Antibody binding at an acidic surface of a 2Fe-2S ferredoxin

The site on this Hyphomicrobiales 2Fe-2S ferredoxin mixes carboxylates, arginines and small nonpolar side chains across short helices and loops. An antibody Fv that covers it has to make up for the water it displaces from those charged groups. All structures here are computed, and every verdict on binding is a prediction from a modelled interface, not a measurement.

Target sequence: MTRLIVTAGDGTRHEVEAADGLSLMEALRPLDIGIAGECEGSAACASCHVWVADAWIARLPEPEDAEADMLDCAFNTRAGSRLSCQLRVGPELEGLEVTVPHA

Starting Fv: VH: QVQLVQSGAEVKKPGSSVKVSCKASGGTFRVSSFNWVRQAPGQGLEWMGGIRVLLDYTNYAQKFQGRVTITADKSTSTAYMELSSLRSEDTAVYYCARPSSKGGYGMFDMDVWGQGTTVTVSS VL: QSVLTQPPSASGTPGQRVTISCSGSSSNIGRTLVNWYQQLPGTAPKLLIYDNKKRPSGVPDRFSGSKSGTSASLAISGLQSEDEADYYCAAFDVSTFSLVFGGGIKLTVL

Predicted starting complex, target first:
Amino acid sequence: MTRLIVTAGDGTRHEVEAADGLSLMEALRPLDIGIAGECEGSAACASCHVWVADAWIARLPEPEDAEADMLDCAFNTRAGSRLSCQLRVGPELEGLEVTVPHA
Amino acid sequence: QVQLVQSGAEVKKPGSSVKVSCKASGGTFRVSSFNWVRQAPGQGLEWMGGIRVLLDYTNYAQKFQGRVTITADKSTSTAYMELSSLRSEDTAVYYCARPSSKGGYGMFDMDVWGQGTTVTVSS
Amino acid sequence: QSVLTQPPSASGTPGQRVTISCSGSSSNIGRTLVNWYQQLPGTAPKLLIYDNKKRPSGVPDRFSGSKSGTSASLAISGLQSEDEADYYCAAFDVSTFSLVFGGGIKLTVL
Repeated sequence: MTRLIVTAGDGTRHEVEAADGLSLMEALRPLDIGIAGECEGSAACASCHVWVADAWIARLPEPEDAEADMLDCAFNTRAGSRLSCQLRVGPELEGLEVTVPHA
Repeated sequence: QVQLVQSGAEVKKPGSSVKVSCKASGGTFRVSSFNWVRQAPGQGLEWMGGIRVLLDYTNYAQKFQGRVTITADKSTSTAYMELSSLRSEDTAVYYCARPSSKGGYGMFDMDVWGQGTTVTVSS
Repeated sequence: QSVLTQPPSASGTPGQRVTISCSGSSSNIGRTLVNWYQQLPGTAPKLLIYDNKKRPSGVPDRFSGSKSGTSASLAISGLQSEDEADYYCAAFDVSTFSLVFGGGIKLTVL
């Protein structure tokens, strides 16, 4: 189990215990806070877009081409923008902080 | 295979600036990160900072904050490091380094290194 | 004064096993992944180990990494004369948002 910290667009903070091996999107979707998986994790949409906290940006695996292509088209991108379907929950993500993008 | 070729050696006076280039070939530049690591004569490795090209994320070691600027030019596939207000203790070999395009590597898994650029600061 | 501490030197004889240590803190090795770099004289560093224990393609399996608490180790079995080099540990430090290196350890093969 890995602990994740998620801030919803309205500022509400959630602490989530997620099973290792899930995508981050799969772990966050049950919270019903605006994380969708419309392309079922294929990196063909940006409905799973999250902002990764500054302390975490350089610690994550680099995005691959498909993720980068979708992020080029996503709204409200920041330096920490990632597609949560492309990140795997595991011990290396213990305490990961993400925010649901908002205007 | 990703390769990094750096600009040539430079001799600089104290108080001036140096800008070192690092041209990348053989990989995807847009999704890559670049690090700058220096090594003074007879000394160890020292990370100066880095850039993730995607969405232009930069990060600098506190020691160099305010003196170092790291940039990337997608049109030429070239990363740059500029160090200002040079002093004699900035005499070093300056390396650029990056992860290869293999999946699972993060920004600091630097398996590709440039040949190094010697910068000598003397009066 | 490197953030990560390594002894300045180590030695071994061909065929033996040597272990190179690296000591950090809860803000770096204790929380983040450790890489190891080998530097032969007059050359750029080479990534030897990443993510605590993984080997890049082309690195022999006689090189192995491990981590316990705030300390990391690089073990070299079957020591060879070409292993004579400087070895650096590295880790991201979450308190300074920086990659930090050990001071390096000169390995001599006798």

Numbering is sequential along each chain. Antibody residues are marked heavy or light, and unmarked residues belong to the target. Each variant is made from the template, meaning the best design so far.

The first variant is heavy V31T/L55W. Heavy V31 in CDR-H1 skims E62 to D65 and A68, while heavy L55 in CDR-H2 rests on R78, A79 and S81. The modelled interface improves, and both edits enter the template. The threonine settles against P63, and the tryptophan covers I57, A79, G80 and R82. Its broad ring probably buries more surface, though either edit could supply the gain.

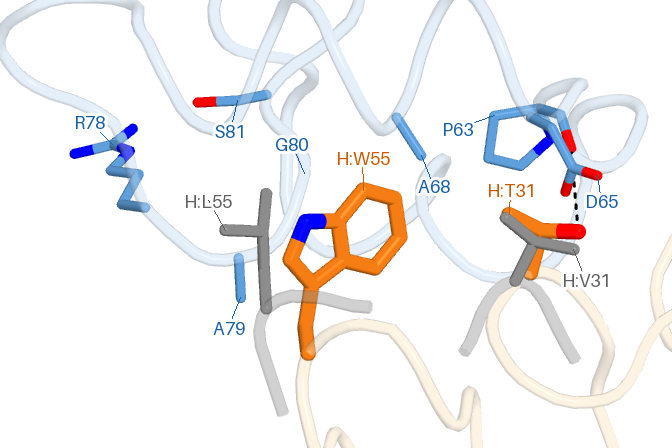
Heavy V31T/L55W near P63, D65, A68 and R78 to S81, with old side chains gray, new ones orange and target residues blue. Each close-up shows one of several predicted models, with close polar atoms joined by dashes; the description keeps to bonds found in a majority of the models.

Heavy T31Y/F108Y replaces the threonine against P63 and a CDR-H3 phenylalanine against A58. The modelled interface deteriorates sharply. No reliable pose emerges, so crowding at heavy 31 and a buried hydroxyl at heavy 108 are only possible explanations.

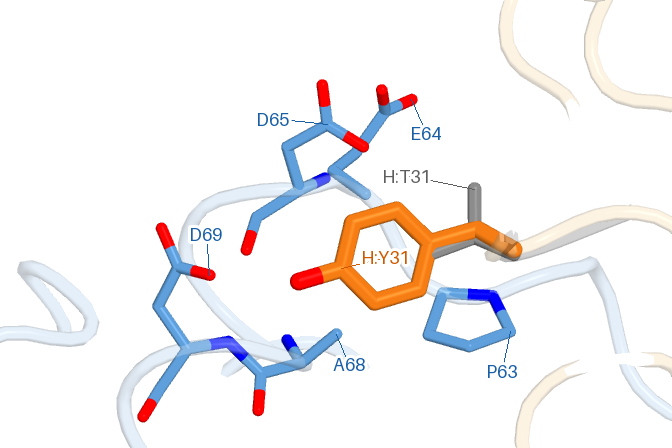
Heavy T31Y, overlaid on the template's pose, near P63, E64, D65, A68 and D69.

In heavy Y57F/G106L, the outgoing CDR-H2 tyrosine lies on I57 and A79, and the CDR-H3 glycine grazes L60, P61 and E62. The modelled interface holds level, and the template stays. The phenylalanine meets D54 and I57, and the leucine meets L60 and P61, but light F97 leaves D54. Gains and losses may cancel.

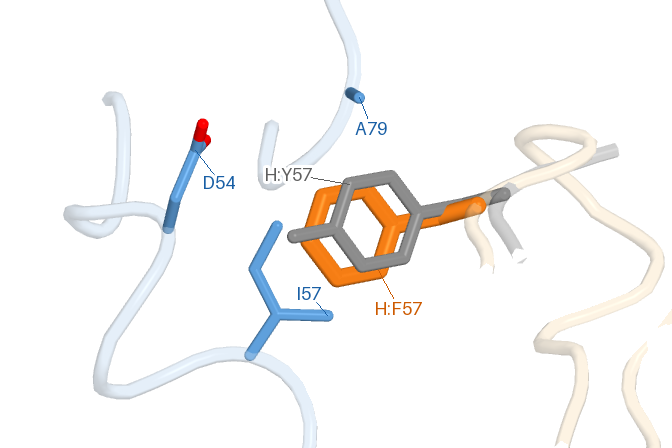
Heavy Y57F beside D54, I57 and A79.

Heavy R52V/Y57L changes that same tyrosine and a CDR-H2 arginine that hydrogen bonds to the backbone of I57 and L60. A large deterioration follows, and the complex cannot be modelled with confidence. Valine has no side-chain donor for backbone carbonyls, a likely cost, although losing the aromatic ring may also matter.

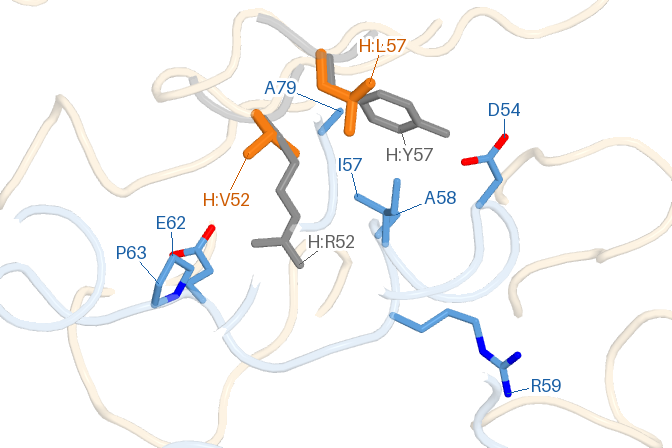
Heavy R52V/Y57L, overlaid on the template's pose, near D54, I57 to R59, E62, P63 and A79.

Light V94I enlarges a CDR-L3 valine that just reaches R59. The modelled interface is essentially unchanged, and the edit is not kept. Isoleucine is equally marginal to R59, so its extra carbon presumably buries little.

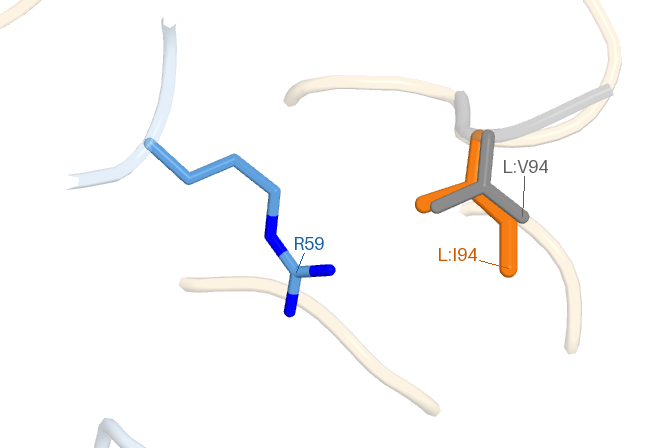
Light V94I beside R59.

Heavy R52I/G104M exchanges the backbone-binding arginine and a CDR-H3 glycine at the edge of P61. Here the modelled interface deteriorates severely, leaving the pose uncertain. Loss of the arginine's hydrogen bonds is again plausible, but methionine could also disturb the loop.

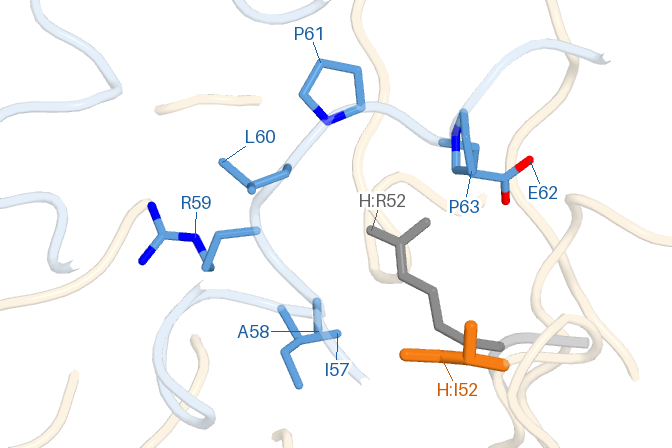
Heavy R52I beside the target stretch from I57 to P63.

Heavy S33Y/Y105R alters partners of E62. Heavy S33 in CDR-H1 hydrogen bonds to it through backbone and hydroxyl, and heavy Y105 in CDR-H3 pairs with it backbone to backbone. The result is a steep deterioration, with no dependable placement of the antibody. Tyrosine may be too large for the serine's space, though the arginine's share is unknown.

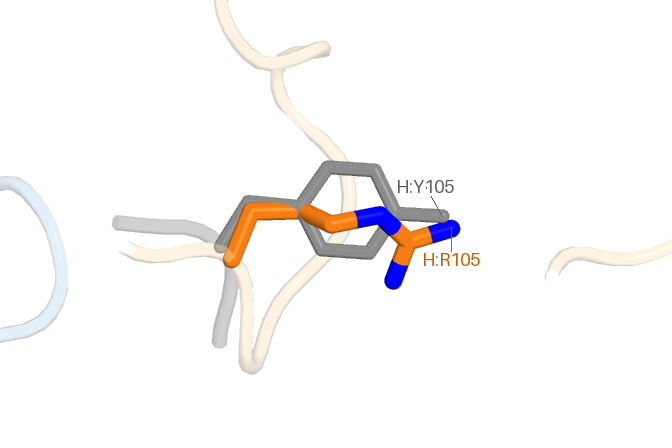
Heavy Y105R, overlaid on the template's pose, with no target residue near enough to draw.

Heavy P99I replaces a CDR-H3 proline in faint contact with E62. This edit alone makes the modelled interface deteriorate greatly. The pose is unresolved, but so large an effect from so slight a contact suggests that proline shapes the loop, or that a branched side chain does not fit.

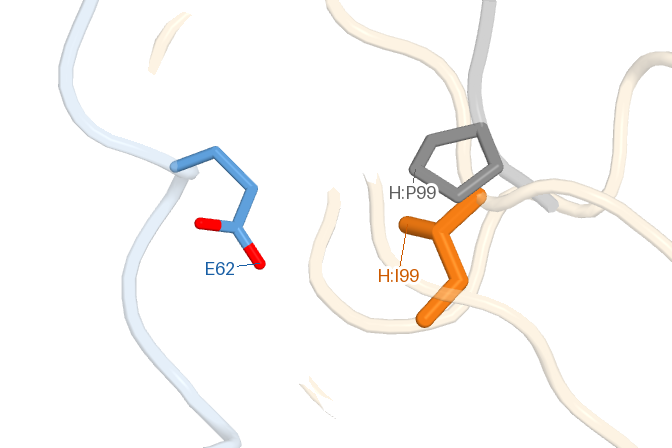
Heavy P99I beside E62.

Heavy T28H changes a CDR-H1 threonine on the fringe of D65. The modelled interface stays about the same, so the template keeps threonine. Histidine lies against D65 and hydrogen bonds to it, a gain perhaps offset by heavy R30 slipping off A68.

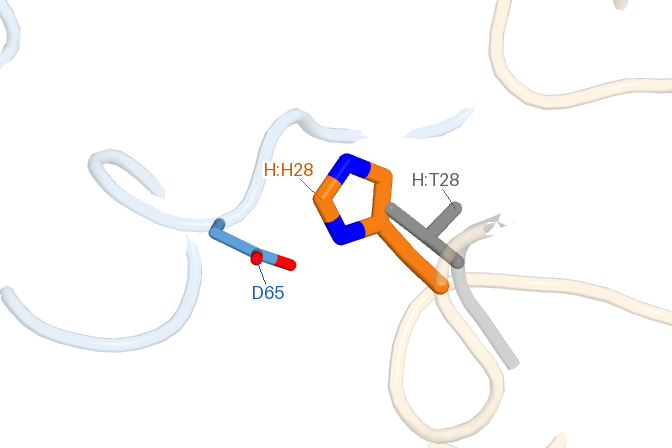
Heavy T28H beside D65.

Heavy Y57F/Y105N edits the tyrosine on I57 and A79 and the one whose backbone pairs with E62. The modelled interface improves, making this variant the template. The phenylalanine sits on D54 and I57, while the asparagine gives up the E62 bond and only brushes A58 and R59. Elsewhere, heavy R52 closes against A58 and E62, and heavy K102 forms a salt bridge with E64. The benefit may come from this wider resettling.

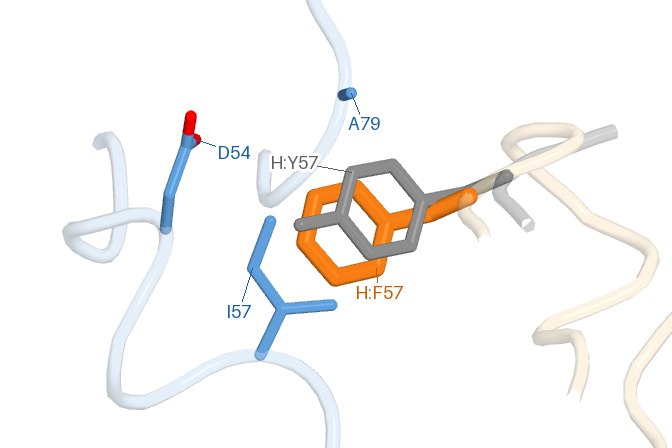
Heavy Y57F with D54, I57 and A79.

Heavy S33N/light L33A replaces the serine bonded to E62 and a CDR-L1 leucine that scarcely reaches E92. The modelled interface deteriorates. Asparagine keeps a side-chain bond to E62 but loses the backbone one, alanine has no lasting contact, and the bridge from heavy K102 to E64 disappears. Even modest growth at heavy 33 may shift the fit, although the light edit could contribute.

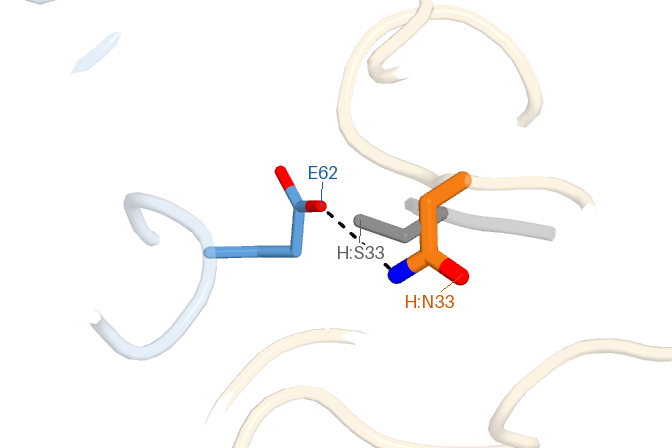
Heavy S33N beside E62.

Light F97N swaps out a CDR-L3 phenylalanine resting on A55. The modelled interface improves, and the template takes the edit. Asparagine hardly touches A55, so the contacts do not explain the gain. A small polar group may simply suit this edge, next to acidic D54, better than a hydrophobic ring.

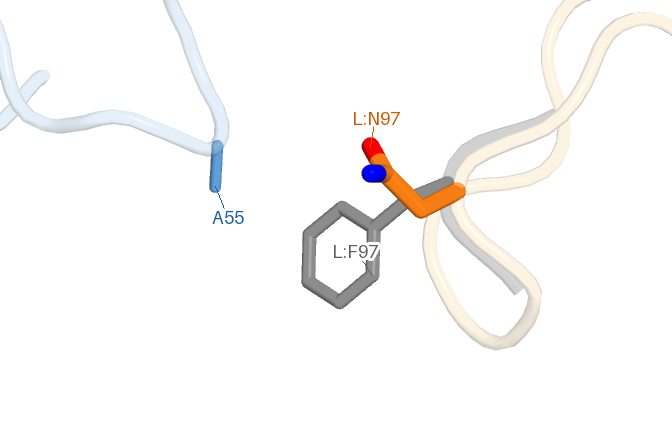
Light F97N beside A55.

Heavy T31R/R52H changes a threonine now hydrogen bonded to D65, along with the arginine that binds the backbone of I57, A58 and L60 and leans on A58 and E62. The deterioration is large. The new arginine makes salt bridges with E64 and D65 and bonds to the P63 backbone, but the histidine merely grazes I57 and P63. Added charge pairs apparently cannot replace the reach and hydrogen bonds of heavy R52.

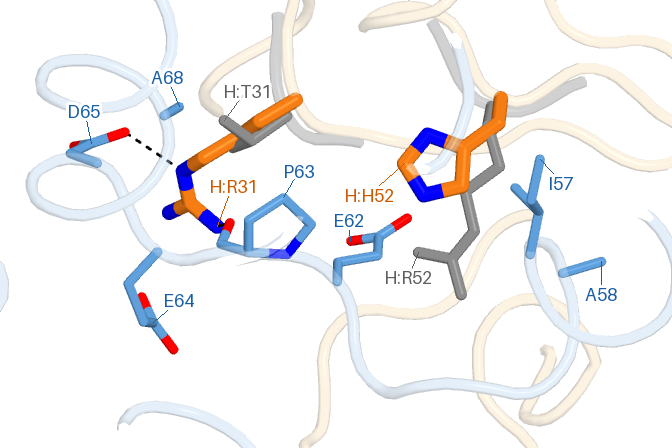
Heavy T31R/R52H among I57, A58, E62 to D65 and A68.

Heavy N105Y restores tyrosine where asparagine brushes A58 and R59. With the modelled interface about level, asparagine stays in the template. The backbone bond to E62 returns, while heavy R52 trades its hold on A58 for a salt bridge with E62. The arrangements seem comparable, which cautions against crediting the earlier gain to heavy Y105N alone.

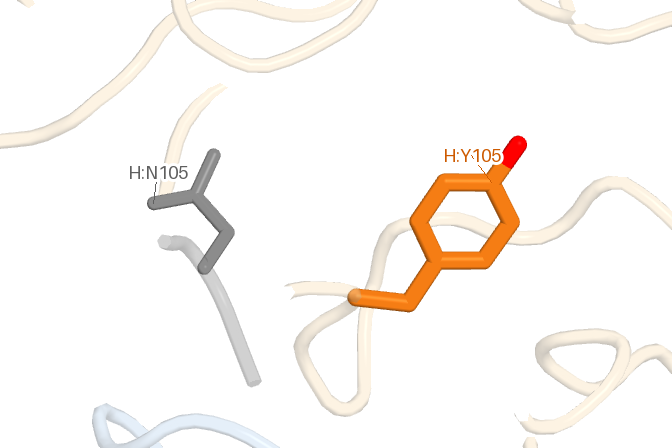
Heavy N105Y, with the template overlaid on the variant's pose and no target residue near enough to draw.

Heavy G106S/light T32S edits a glycine now bonded backbone to backbone with R59 and a CDR-L1 threonine at the margin of the same residue. The modelled interface deteriorates. Heavy S106 touches R59 without that bond, and heavy R98 loses its salt bridge with E62, while light S32 remains peripheral. Glycine may permit the backbone geometry that the bond needs.

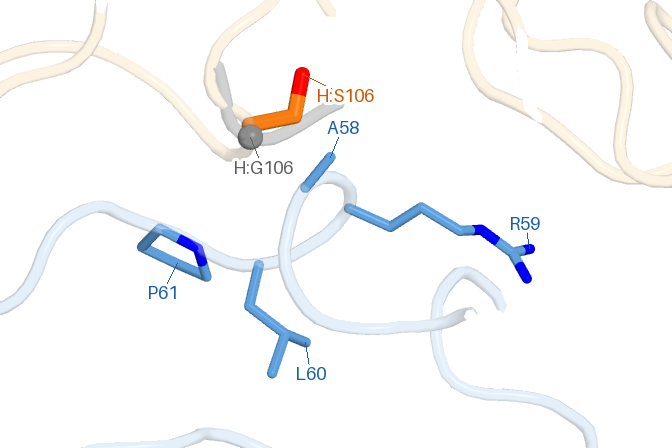
Heavy G106S beside A58, R59, L60 and P61.

Heavy R30Y/R98Y replaces a CDR-H1 arginine that lies on A68 and pairs with D69 and D72, and a CDR-H3 arginine paired with E62. The modelled interface deteriorates by a wide margin. Heavy Y30 retains A68 and hydrogen bonds to D72, whereas heavy Y98 finds no stable partner. Neutral rings are probably poor substitutes for positive charge facing these carboxylates.

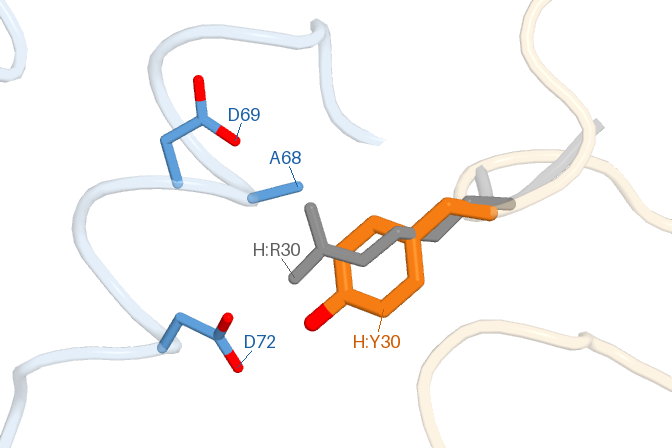
Heavy R30Y beside A68, D69 and D72.

Heavy T28S trims a threonine that now both rests on D65 and hydrogen bonds to it. Little changes in the modelled interface, and the template stands. Serine preserves the hydrogen bond, suggesting that the methyl group adds little.

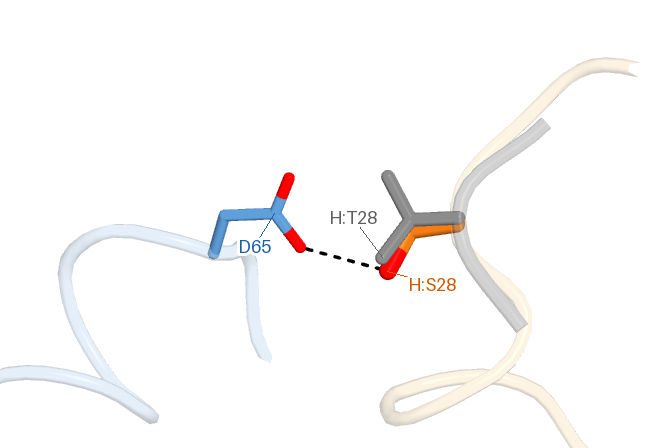
Heavy T28S beside D65.

Heavy S33N/light L33H changes the serine holding E62 and the leucine now lying against E92. The modelled interface deteriorates. Asparagine again lacks the backbone bond, heavy R98 and heavy P99 lose their contacts with E62, and histidine only skims E92. Both variants containing heavy S33N point to a disturbed fit around E62, though neither isolates that edit.

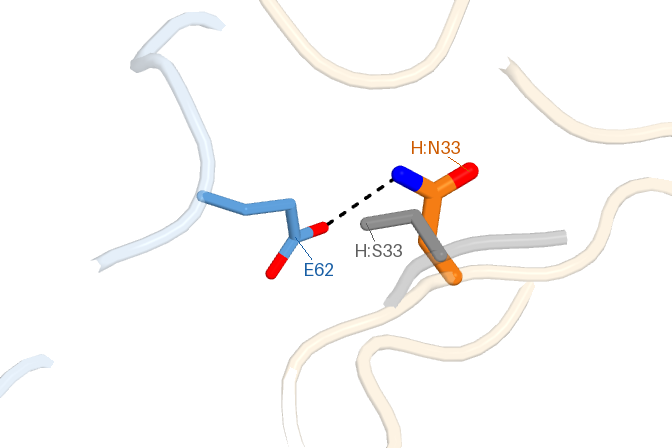
Heavy S33N next to E62.

The best design overall carries heavy V31T/L55W/Y57F/Y105N and light F97N. Its interface is predicted with confidence and is greatly improved over the start.

Final Fv: VH: QVQLVQSGAEVKKPGSSVKVSCKASGGTFRTSSFNWVRQAPGQGLEWMGGIRVLWDFTNYAQKFQGRVTITADKSTSTAYMELSSLRSEDTAVYYCARPSSKGGNGMFDMDVWGQGTTVTVSS VL: QSVLTQPPSASGTPGQRVTISCSGSSSNIGRTLVNWYQQLPGTAPKLLIYDNKKRPSGVPDRFSGSKSGTSASLAISGLQSEDEADYYCAAFDVSTNSLVFGGGIKLTVL

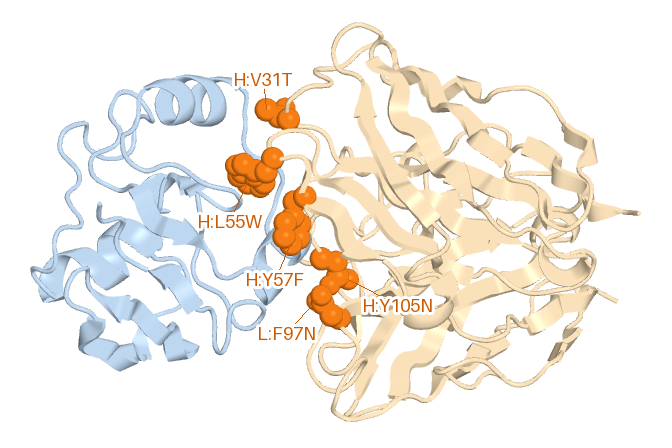
The whole final complex, with the target pale blue, the antibody pale orange and side chains that differ from the start as orange spheres.

The predictions favor a binder whose heavy chain answers the target's carboxylates and exposed backbone. Heavy 52 appears to need arginine, which reaches the backbone of I57, A58 and L60. E62 is best served by a small serine at heavy 33, with heavy R98 and heavy P99 alongside. Heavy R30 supplies positive charge to D69 and D72, heavy K102 does so for E64, and small hydroxyl side chains at heavy 28 and 31 suit D65. Around these polar contacts, the favored design sets heavy W55 and heavy F57 against I57, heavy M107 and heavy F108 against A58, and light F92 against R59, with glycine at heavy 106 pairing with the target backbone. Light 97 does better with asparagine than with phenylalanine, while heavy 28, heavy 105 and light 94 tolerate the single edits tried.

The predictions disfavor isoleucine in place of heavy P99. On the less direct evidence of paired edits, they also argue against removing the interface arginines, enlarging heavy S33, placing serine at heavy 106, or putting tyrosines at heavy 31 and 108 together.